Client: The target is an Achromobacter phage tail assembly chaperone-like domain-containing protein, possibly just one domain of it: MTTYHFSPSRLAFYPDSLRGVYEASPQGWPEDAVAVTAERYEQLYSEHLQGRVFCAGSDGEPMTKEPDPPTPEQLAATERSWRGAQLDATDSLVQRHRDQVEEGVSTTLSTEQYQELQAYRQALREWPETEGFPATDLRPVAPAWLPQR

The starting design is a 78-residue minibinder: GITLERFREEFSEEEQVDFVAVLGDDPDNPNFNLPPELHRMSDADFEELVRAFRAYRRSRSPAAKRRFRRLYRRLARQ

The two are predicted to dock like this:
């Protein structure tokens, strides 16, 4: 059963079985390393899998904590990603409607539904500049007939 | 997941040093942390990673290094 060291400055675990490998590498073995038992490592890894993040205690010992709340920049990035996914998810509906009109066949979307879809997509494109961005509860609202994600 | 024993059995000591050096010095992966990241990988993903690493070792080209690093980052985030 492998034992470990934890570097509080790097917030990372270094298996003792690979010590020679790290010593030979440019990264090196951490000079601030604190010994960690295999049992303690397995506990911390289990907590990490449940969503906790690694941190260092006052003596440099490894611990986990709840992730920090998202920053304003992270919230904005999340909303831009959601927006892109909504635009991507509706691209095929737009293309299908255009193809049906060009072929002169019955369209899956009514003219009104297509207009509502395009208005929604325009609101999505404008979302980053909209008052209320990046609040999730102020997102552009999809047409009622469009399945929500 | 991939154990450290599996990693050590797969690679010679020289390969292990090179693996750690190449990934540990990746500016696009400052959070490189070998044991937890290997624990997340499936056998199939690890085999793909081994192939990419060995392709890099054969060529030593900057392009092969970038491809290997990019693959590792993708697999480690799962």
């Amino acid at each position: 059963m492998t034992t470990y060291h934890f570097s509080p400055s790097r917030l990372a675990f270094y298996p003792d079985s690979l010590r020679g490998v790290y010593e030979a590498s440019p990264q090196g073995w951490p000079e601030d390393a604190v010994a960690v038992t295999a049992e303690r490592y397995e506990q911390l890894y289990s907590e990490h899998l449940q969503g906790r993040v690694f941190c260092a205690g006052s003596d440099g010992e490894p611990m986990t904590k709840e992730p920090d709340p998202p920053t304003p920049e992270q919230l904005a990035a999340t909303e831009r990603s959601w927006r892109g996914a909504q635009l991507d998810a509706t691209d095929s509906l737009v293309q299908r409607h255009r193809d049906q009109v060009e072929e002169g066949v019955s369209t899956t979307l009514s003219t009104e539904q297509y207009q509502e879809l395009q208005a929604y997509r325009q609101a999505l494109r404008e979302w980053p500049e909209t008052e209320g961005f990046p609040a999730t509860d102020l997102r552009p609202v999809a047409p009622a007939w469009l399945p929500q994600r | 997941g991939i154990t450290l024993e599996r990693f050590r059995e797969e690679f010679s000591e020289e390969e292990q040093v090179d693996f750690v050096a190449v990934l540990g010095d990746d500016p696009d992966n400052p959070n490189f942390n070998l044991p937890p990241e290997l624990h997340r990988m499936s056998d199939a993903d690890f085999e793909e990673l081994v192939r990419a690493f060995r392709a890099y070792r054969r060529s030593r080209s900057p392009a092969a290094k970038r491809r290997f690093r990019r693959l590792y980052r993708r697999l480690a985030r799962q």

Where do they meet?

Consultant: The binder's first two helices lie against the target's Pro15, Leu18, Val21, Tyr22 and nearby residues. A binder loop reaches the target strand carrying Ala12 and Phe13, and helix 3 faces the target's Tyr4, Tyr41, Tyr45 and His48. All structures and binding effects here are computed predictions, not measurements.

Client: Say we put V17K into the binder. Gain, loss or no real change?

Consultant: A large predicted loss, with no reliable pose. The binder's Val17, in helix 2, rests on the target's Val21 and Ala24, a nonpolar patch that probably suits a charge poorly.

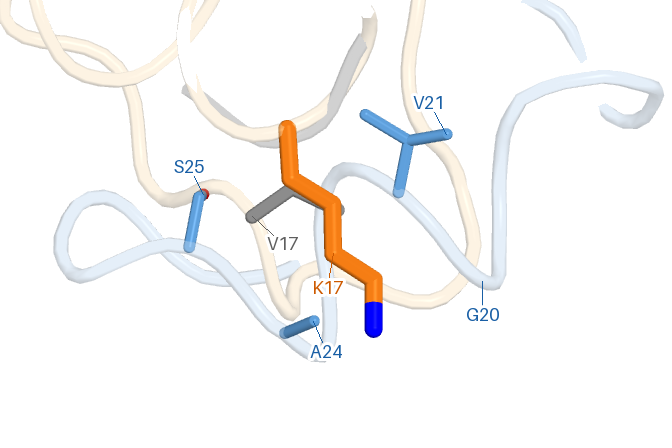
V17K overlaid on the earlier pose near target Val21 and Ala24, with the old side chain gray, the new orange and target residues blue. Only one of the repeated predictions is pictured each time, with dashes for its possible hydrogen bonds; the description keeps to bonds found in a majority of the models.

Client: Does V20F improve the fit?

Consultant: No, predicted binding worsens, and the pose is uncertain. Valine here in helix 2 sits against the target's Val21 and Tyr22, where a phenyl ring may be too bulky.

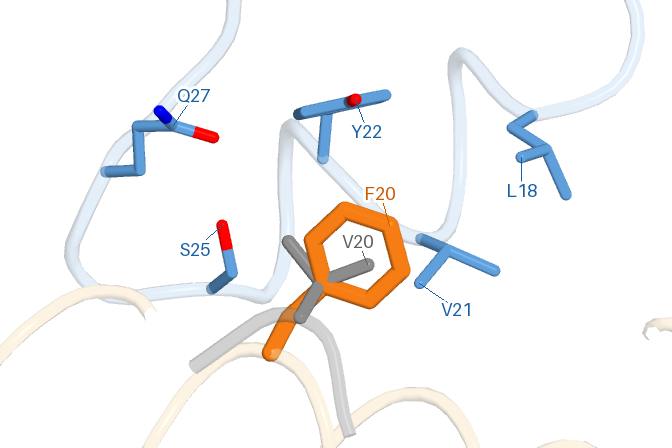
V20F beside target Val21 and Tyr22.

Client: I only have budget for improvements. Does P35S qualify?

Consultant: It does; predicted binding rises sharply. Proline in helix 3 lies against the target's Tyr4 and Pro15. Serine still touches Tyr4 and hydrogen-bonds to it and to Tyr41, which loses its bond to the binder's His39. A small hydroxyl seems well matched to these tyrosines. This becomes the working design.

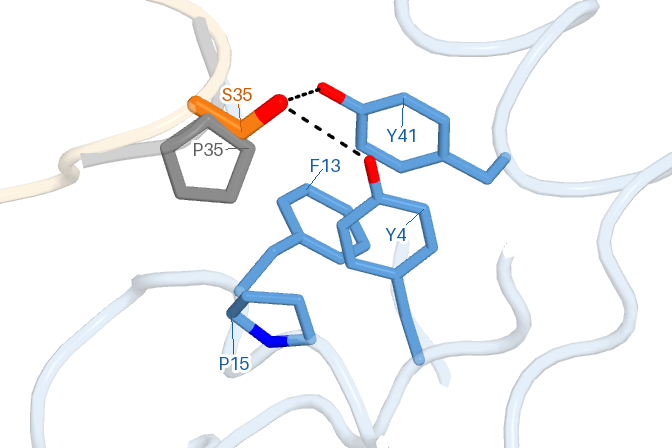
P35S with target Tyr4, Pro15 and Tyr41.

Client: Would R8F, V17S and V20P together help or hurt?

Consultant: Hurt badly, by prediction, leaving no dependable pose. The original residues cover the target's Leu18, Val21, Tyr22 and Ala24. Serine offers less nonpolar surface and proline can disrupt helix 2, but the effects can't be separated.

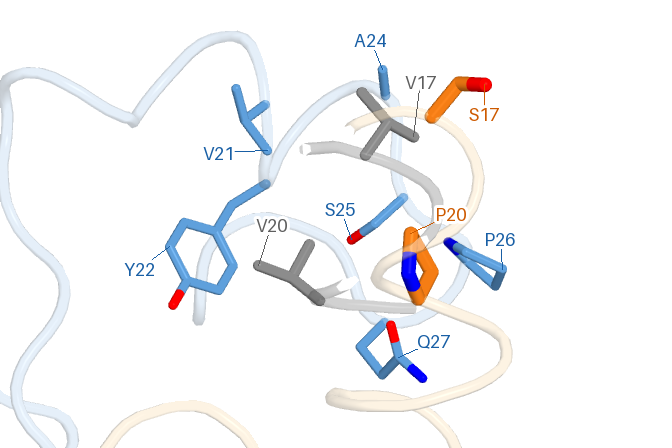
V17S and V20P overlaid on the earlier pose, near target Val21, Tyr22 and Ala24.

Client: Does a variant with V17M, V20P and L34M bind less well than the working design?

Consultant: Yes, far less well in the model, with no clear placement. The binder's Leu34 only grazes the target's Leu18 and Tyr22. The recurring helix proline is a suspect, though it never appears alone.

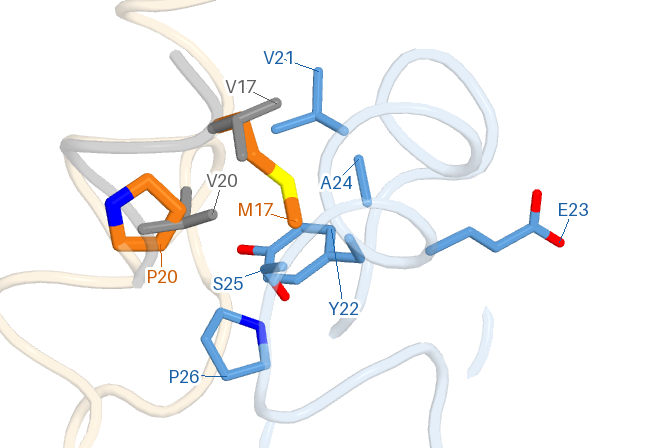
V17M and V20P overlaid on the earlier pose, near target Val21, Tyr22 and Ala24.

Client: Say we introduce G24Q. Gain, loss or neither?

Consultant: No real predicted change, so it isn't kept. Glycine in helix 2 hardly reaches the target's Gln27. Glutamine lies against it, bonds to it through backbone and hydrogen-bonds to the target's Ser25, while the binder's Ser35 loses its packing on Tyr4. Exposed hydrogen bonds may gain little over those with water.

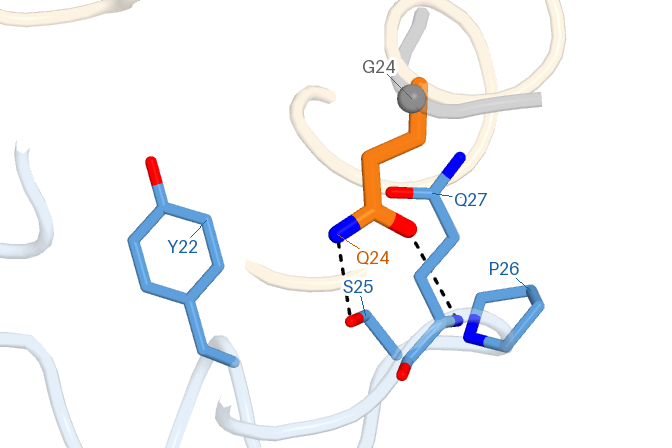
G24Q with target Ser25 and Gln27.

Client: Does G24F make the surfaces more complementary?

Consultant: No, predicted binding falls steeply. The ring reaches the target's Arg10, Tyr14, Tyr22 and Gln27, but the binder's Pro36 loses the target's Phe54. Accommodating it may shift the binder.

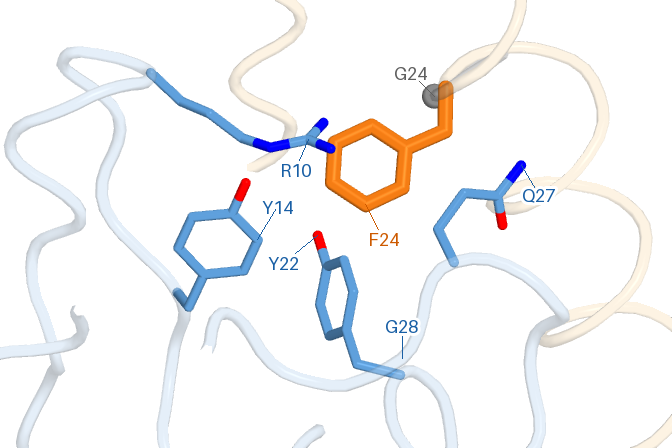
G24F with target Arg10, Tyr14, Tyr22 and Gln27.

Client: Do R8E, N33V and S35Y together earn a place in my budget?

Consultant: They don't; predicted binding drops sharply. Glu8 trades packing on the target's Leu18 for a hydrogen bond to Ser17. Val33 keeps the target's Ala12 but loses the bond to Phe13's backbone, and Tyr35 leans on the target's Pro15 without serine's hydrogen bonds. Any of these could contribute.

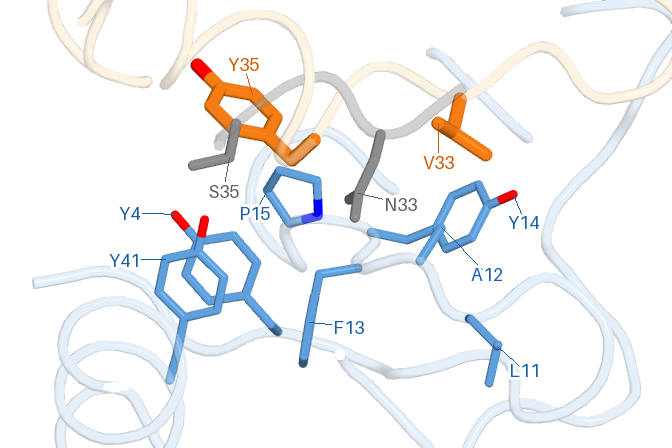
S35Y and N33V with target Tyr4, Ala12, Phe13, Pro15 and Tyr41.

Client: Would H39D help or hurt?

Consultant: Hurt, with a large predicted loss. In the working design, histidine in helix 3 both hydrogen-bonds to and rests against the target's Tyr45. Aspartate keeps only the bond, and the binder's Ser35 and Pro36 lose Tyr41 and Phe54 respectively. A short, charged side chain probably covers the ring poorly.

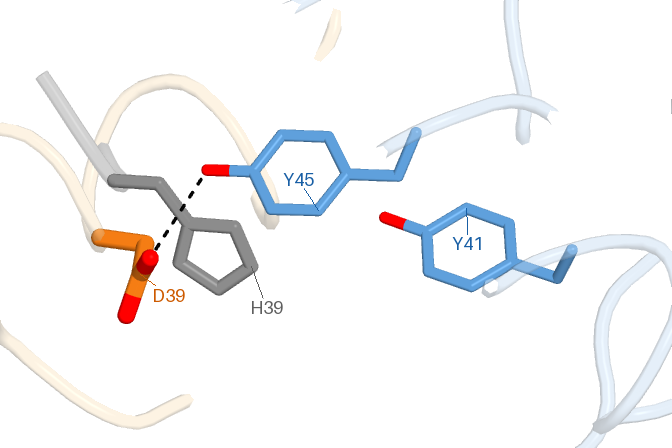
H39D with target Tyr41 and Tyr45.

Client: Does the A21M variant bind less well than the working design?

Consultant: Yes, much less well by prediction, and its pose is unreliable. Alanine in helix 2 meets the target's Pro26, perhaps too closely to leave room for methionine.

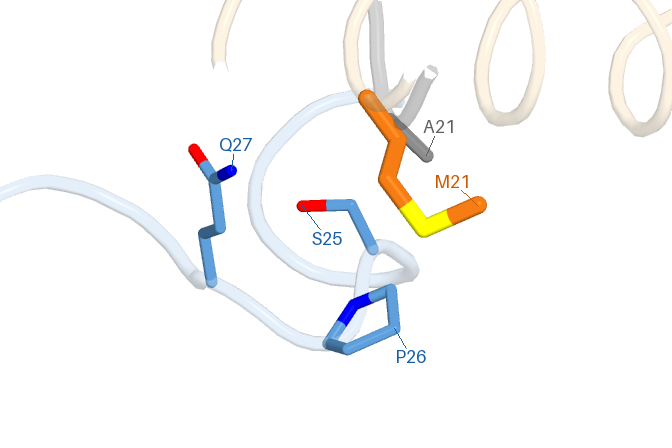
A21M with target Ser25, Pro26 and Gln27.

Client: Say we combine R8I, V17Q and V20I. Gain, loss or no change?

Consultant: No real predicted change, so the working design stays. Ile8 still covers the target's Leu18, and Gln17 its Val21 and Ala24. Ile20 keeps the target's Tyr22 and trades Val21 for a backbone hydrogen bond with Gln27, while the binder's Ser35 loses Tyr41. Largely preserved packing may explain the tolerance.

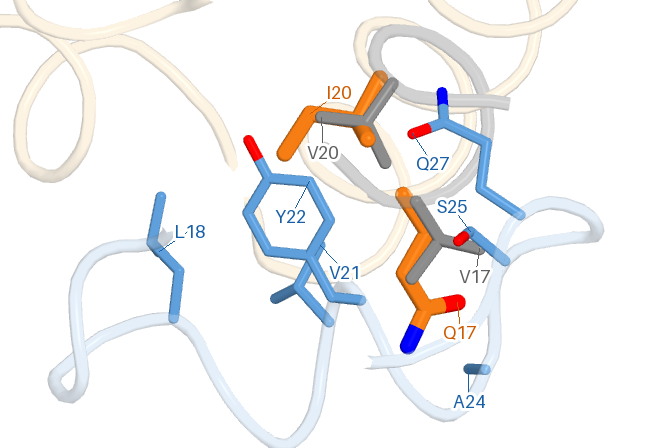
V20I and V17Q with target Val21, Tyr22, Ala24 and Gln27.

Client: Does N33H improve the fit?

Consultant: No, modelled binding is much worse. Like the loop's asparagine, histidine touches the target's Ala12 and bonds to Phe13's backbone, and it adds packing on Phe13 and Phe54. But the binder's Pro36 moves from Phe54 to Tyr41, and Ser35 loses its Tyr41 bond, so the ring may crowd helix 3.

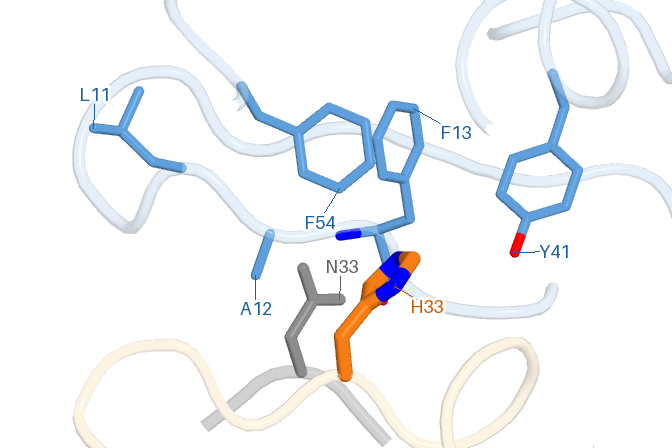
N33H with target Ala12, Phe13 and Phe54.

Client: Are F7Y, E13V and N33Q together worth funding?

Consultant: No; predicted binding drops steeply, with no trustworthy pose. The binder's Phe7 rests on the target's Leu18, and its Glu13 only brushes Val21. Lengthening Asn33 could spoil its bond to the target strand, but the cause is unresolved.

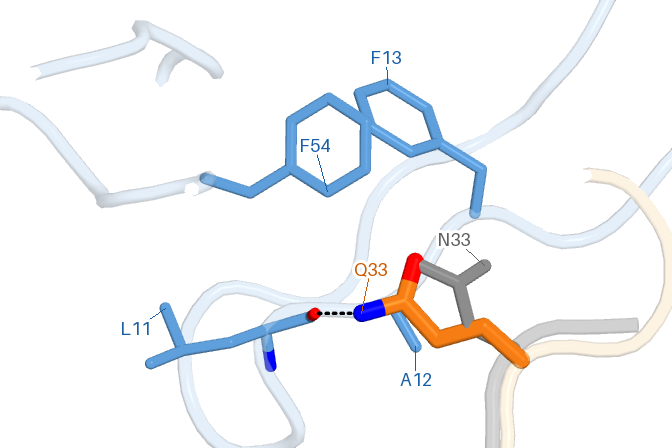
N33Q with target Ala12, Phe13 and Phe54.

Client: Would Q16V help or hurt?

Consultant: Hurt, the model says. Both side chains touch the target's Val21, but the binder's Leu4, Phe7 and Val17 lose Tyr4, Leu18 and Ala24 respectively. Valine may subtly reseat helix 2 and its neighbor.

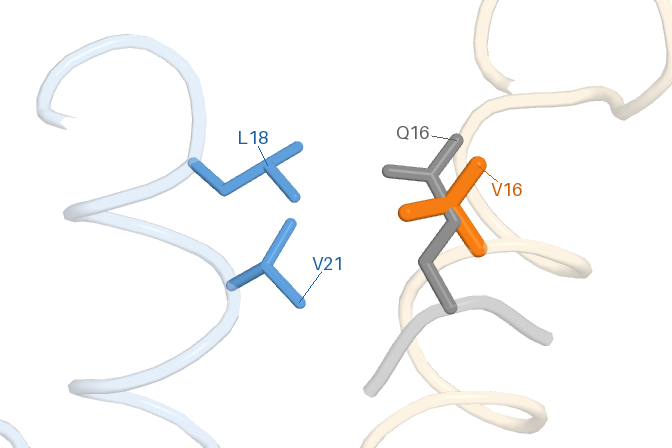
Q16V with target Leu18 and Val21.

Client: Does a variant with D25Y, F32V and H39V bind less well than the working design?

Consultant: Yes, far less well in the prediction, with no settled pose. The binder's Asp25 and Phe32 only skim the target. Valine's side chain can't make His39's hydrogen bond to the target's Tyr45, a plausible but unisolated cause.

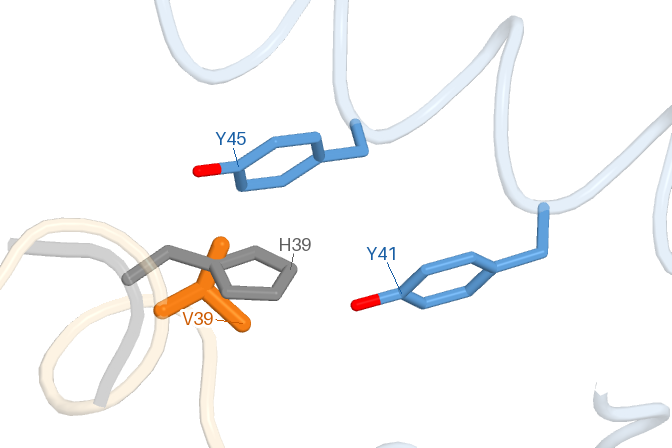
H39V overlaid on the earlier pose, near target Tyr41 and Tyr45.

Client: Say we make Q16E, F32Q and R40H. Gain, loss or neither?

Consultant: A predicted loss. Glu16 keeps the target's Val21, and Gln32 remains marginal. His40 touches the target's Leu49 but lacks arginine's hydrogen bond to His48. The binder's Leu4, Phe7 and Pro36 also shed contacts, so no single cause stands out.

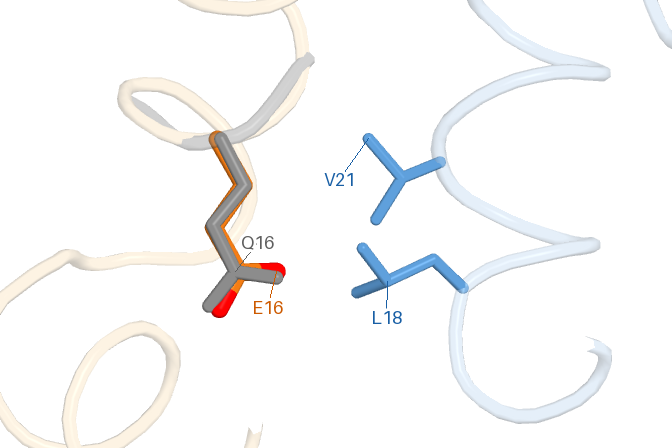
Q16E with target Leu18 and Val21.

Client: Does P36S improve complementarity?

Consultant: No, predicted binding worsens greatly. Proline lies against the target's Tyr45 and Phe54. Serine keeps Tyr45 and adds a backbone hydrogen bond there, but loses Phe54, and the binder's Ser35 loses Tyr41. This aromatic pocket seems to need more nonpolar surface than serine offers.

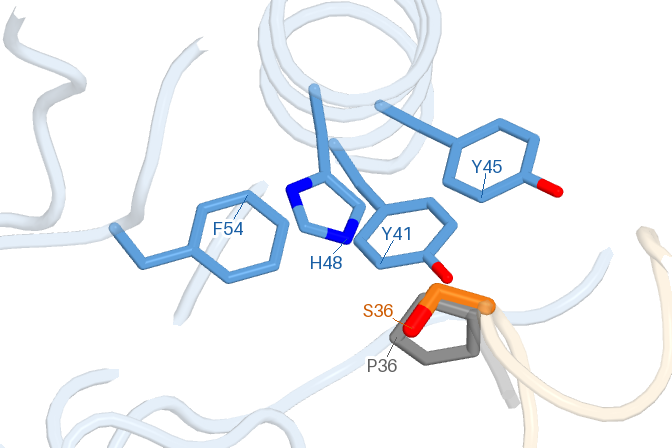
P36S with target Tyr41, Tyr45 and Phe54.

Client: Do E13L, P36I and H39Q together qualify for my budget?

Consultant: They do; predicted binding rises greatly, giving a new working design. Ile36 extends proline's packing to the target's Phe13 and Tyr41, with a backbone hydrogen bond to Tyr41. Gln39 still rests on the target's Tyr45, bonds to it through backbone, and adds hydrogen bonds to Tyr41 and Glu42. Leu13 only brushes the target's Val21. The binder's Arg40 gains Tyr45, while Ser35 loses Tyr4. A fuller pocket with a bonded rim is a plausible explanation, but no substitution can take sole credit.

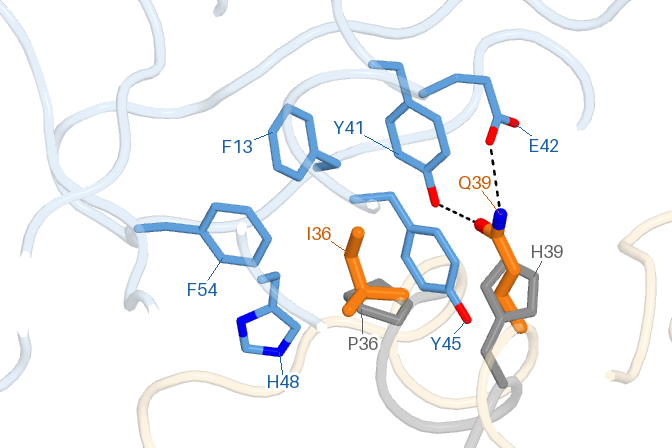
P36I and H39Q with target Phe13, Tyr41, Glu42, Tyr45 and Phe54.

Client: Would F32L help or hurt?

Consultant: Neither, really, by prediction, so it isn't kept. Both side chains only graze the target around Ala12, suggesting this loop position adds little directly. The binder's Arg40 loses its backbone bond to Tyr45 without evident cost.

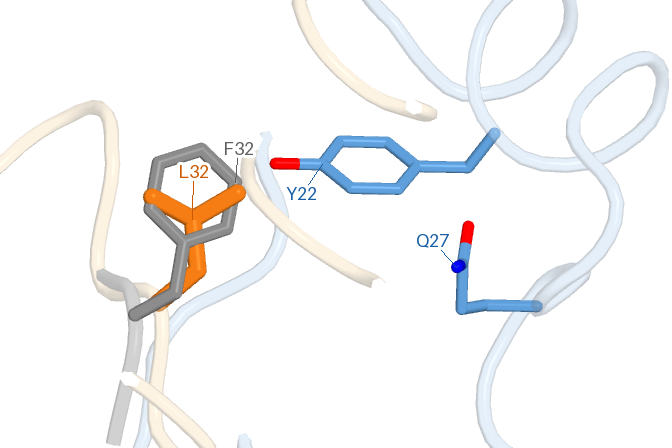
F32L with target Tyr22 and Gln27.

Client: Which design comes out best overall?

Consultant: The one carrying E13L, P35S, P36I and H39Q, predicted to bind far better than the start, with a confidently modelled interface: GITLERFREEFSLEEQVDFVAVLGDDPDNPNFNLSIELQRMSDADFEELVRAFRAYRRSRSPAAKRRFRRLYRRLARQ

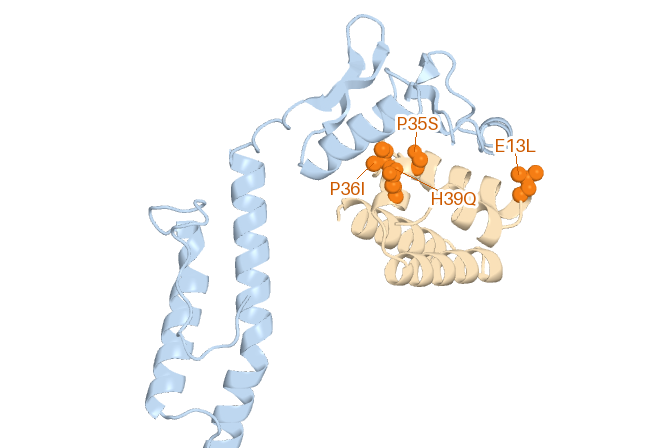
The final complex, with the target pale blue, the binder pale orange and changed side chains as orange spheres.

Client: So what does this target want from a binder?

Consultant: The predictions favor a helix 3 fitted to the target's aromatic cluster. That means a small hydroxyl at binder position 35 for Tyr41, a branched hydrophobe at 36 among Phe13, Tyr41, Tyr45 and Phe54, and a neutral hydrogen-bonding side chain at 39 long enough to cover Tyr45. The evidence for Ile36 and Gln39 is joint.

They also favor keeping the binder's Asn33 against the target strand, Gln16 beside Val21, a small residue at 21, and uncharged side chains at 17 and 20 that preserve packing around the target's Val21 and Tyr22. Binder Leu4, Phe7 and Arg8 cover the Pro15 and Leu18 patch, with isoleucine tolerated at 8 in combination.

They disfavor lysine at 17, aspartate at 39, serine at 36, rings at 20, 24 or 33, and probably proline at 20. Extra contacts at one position can come with losses elsewhere, so judge each substitution across the whole interface.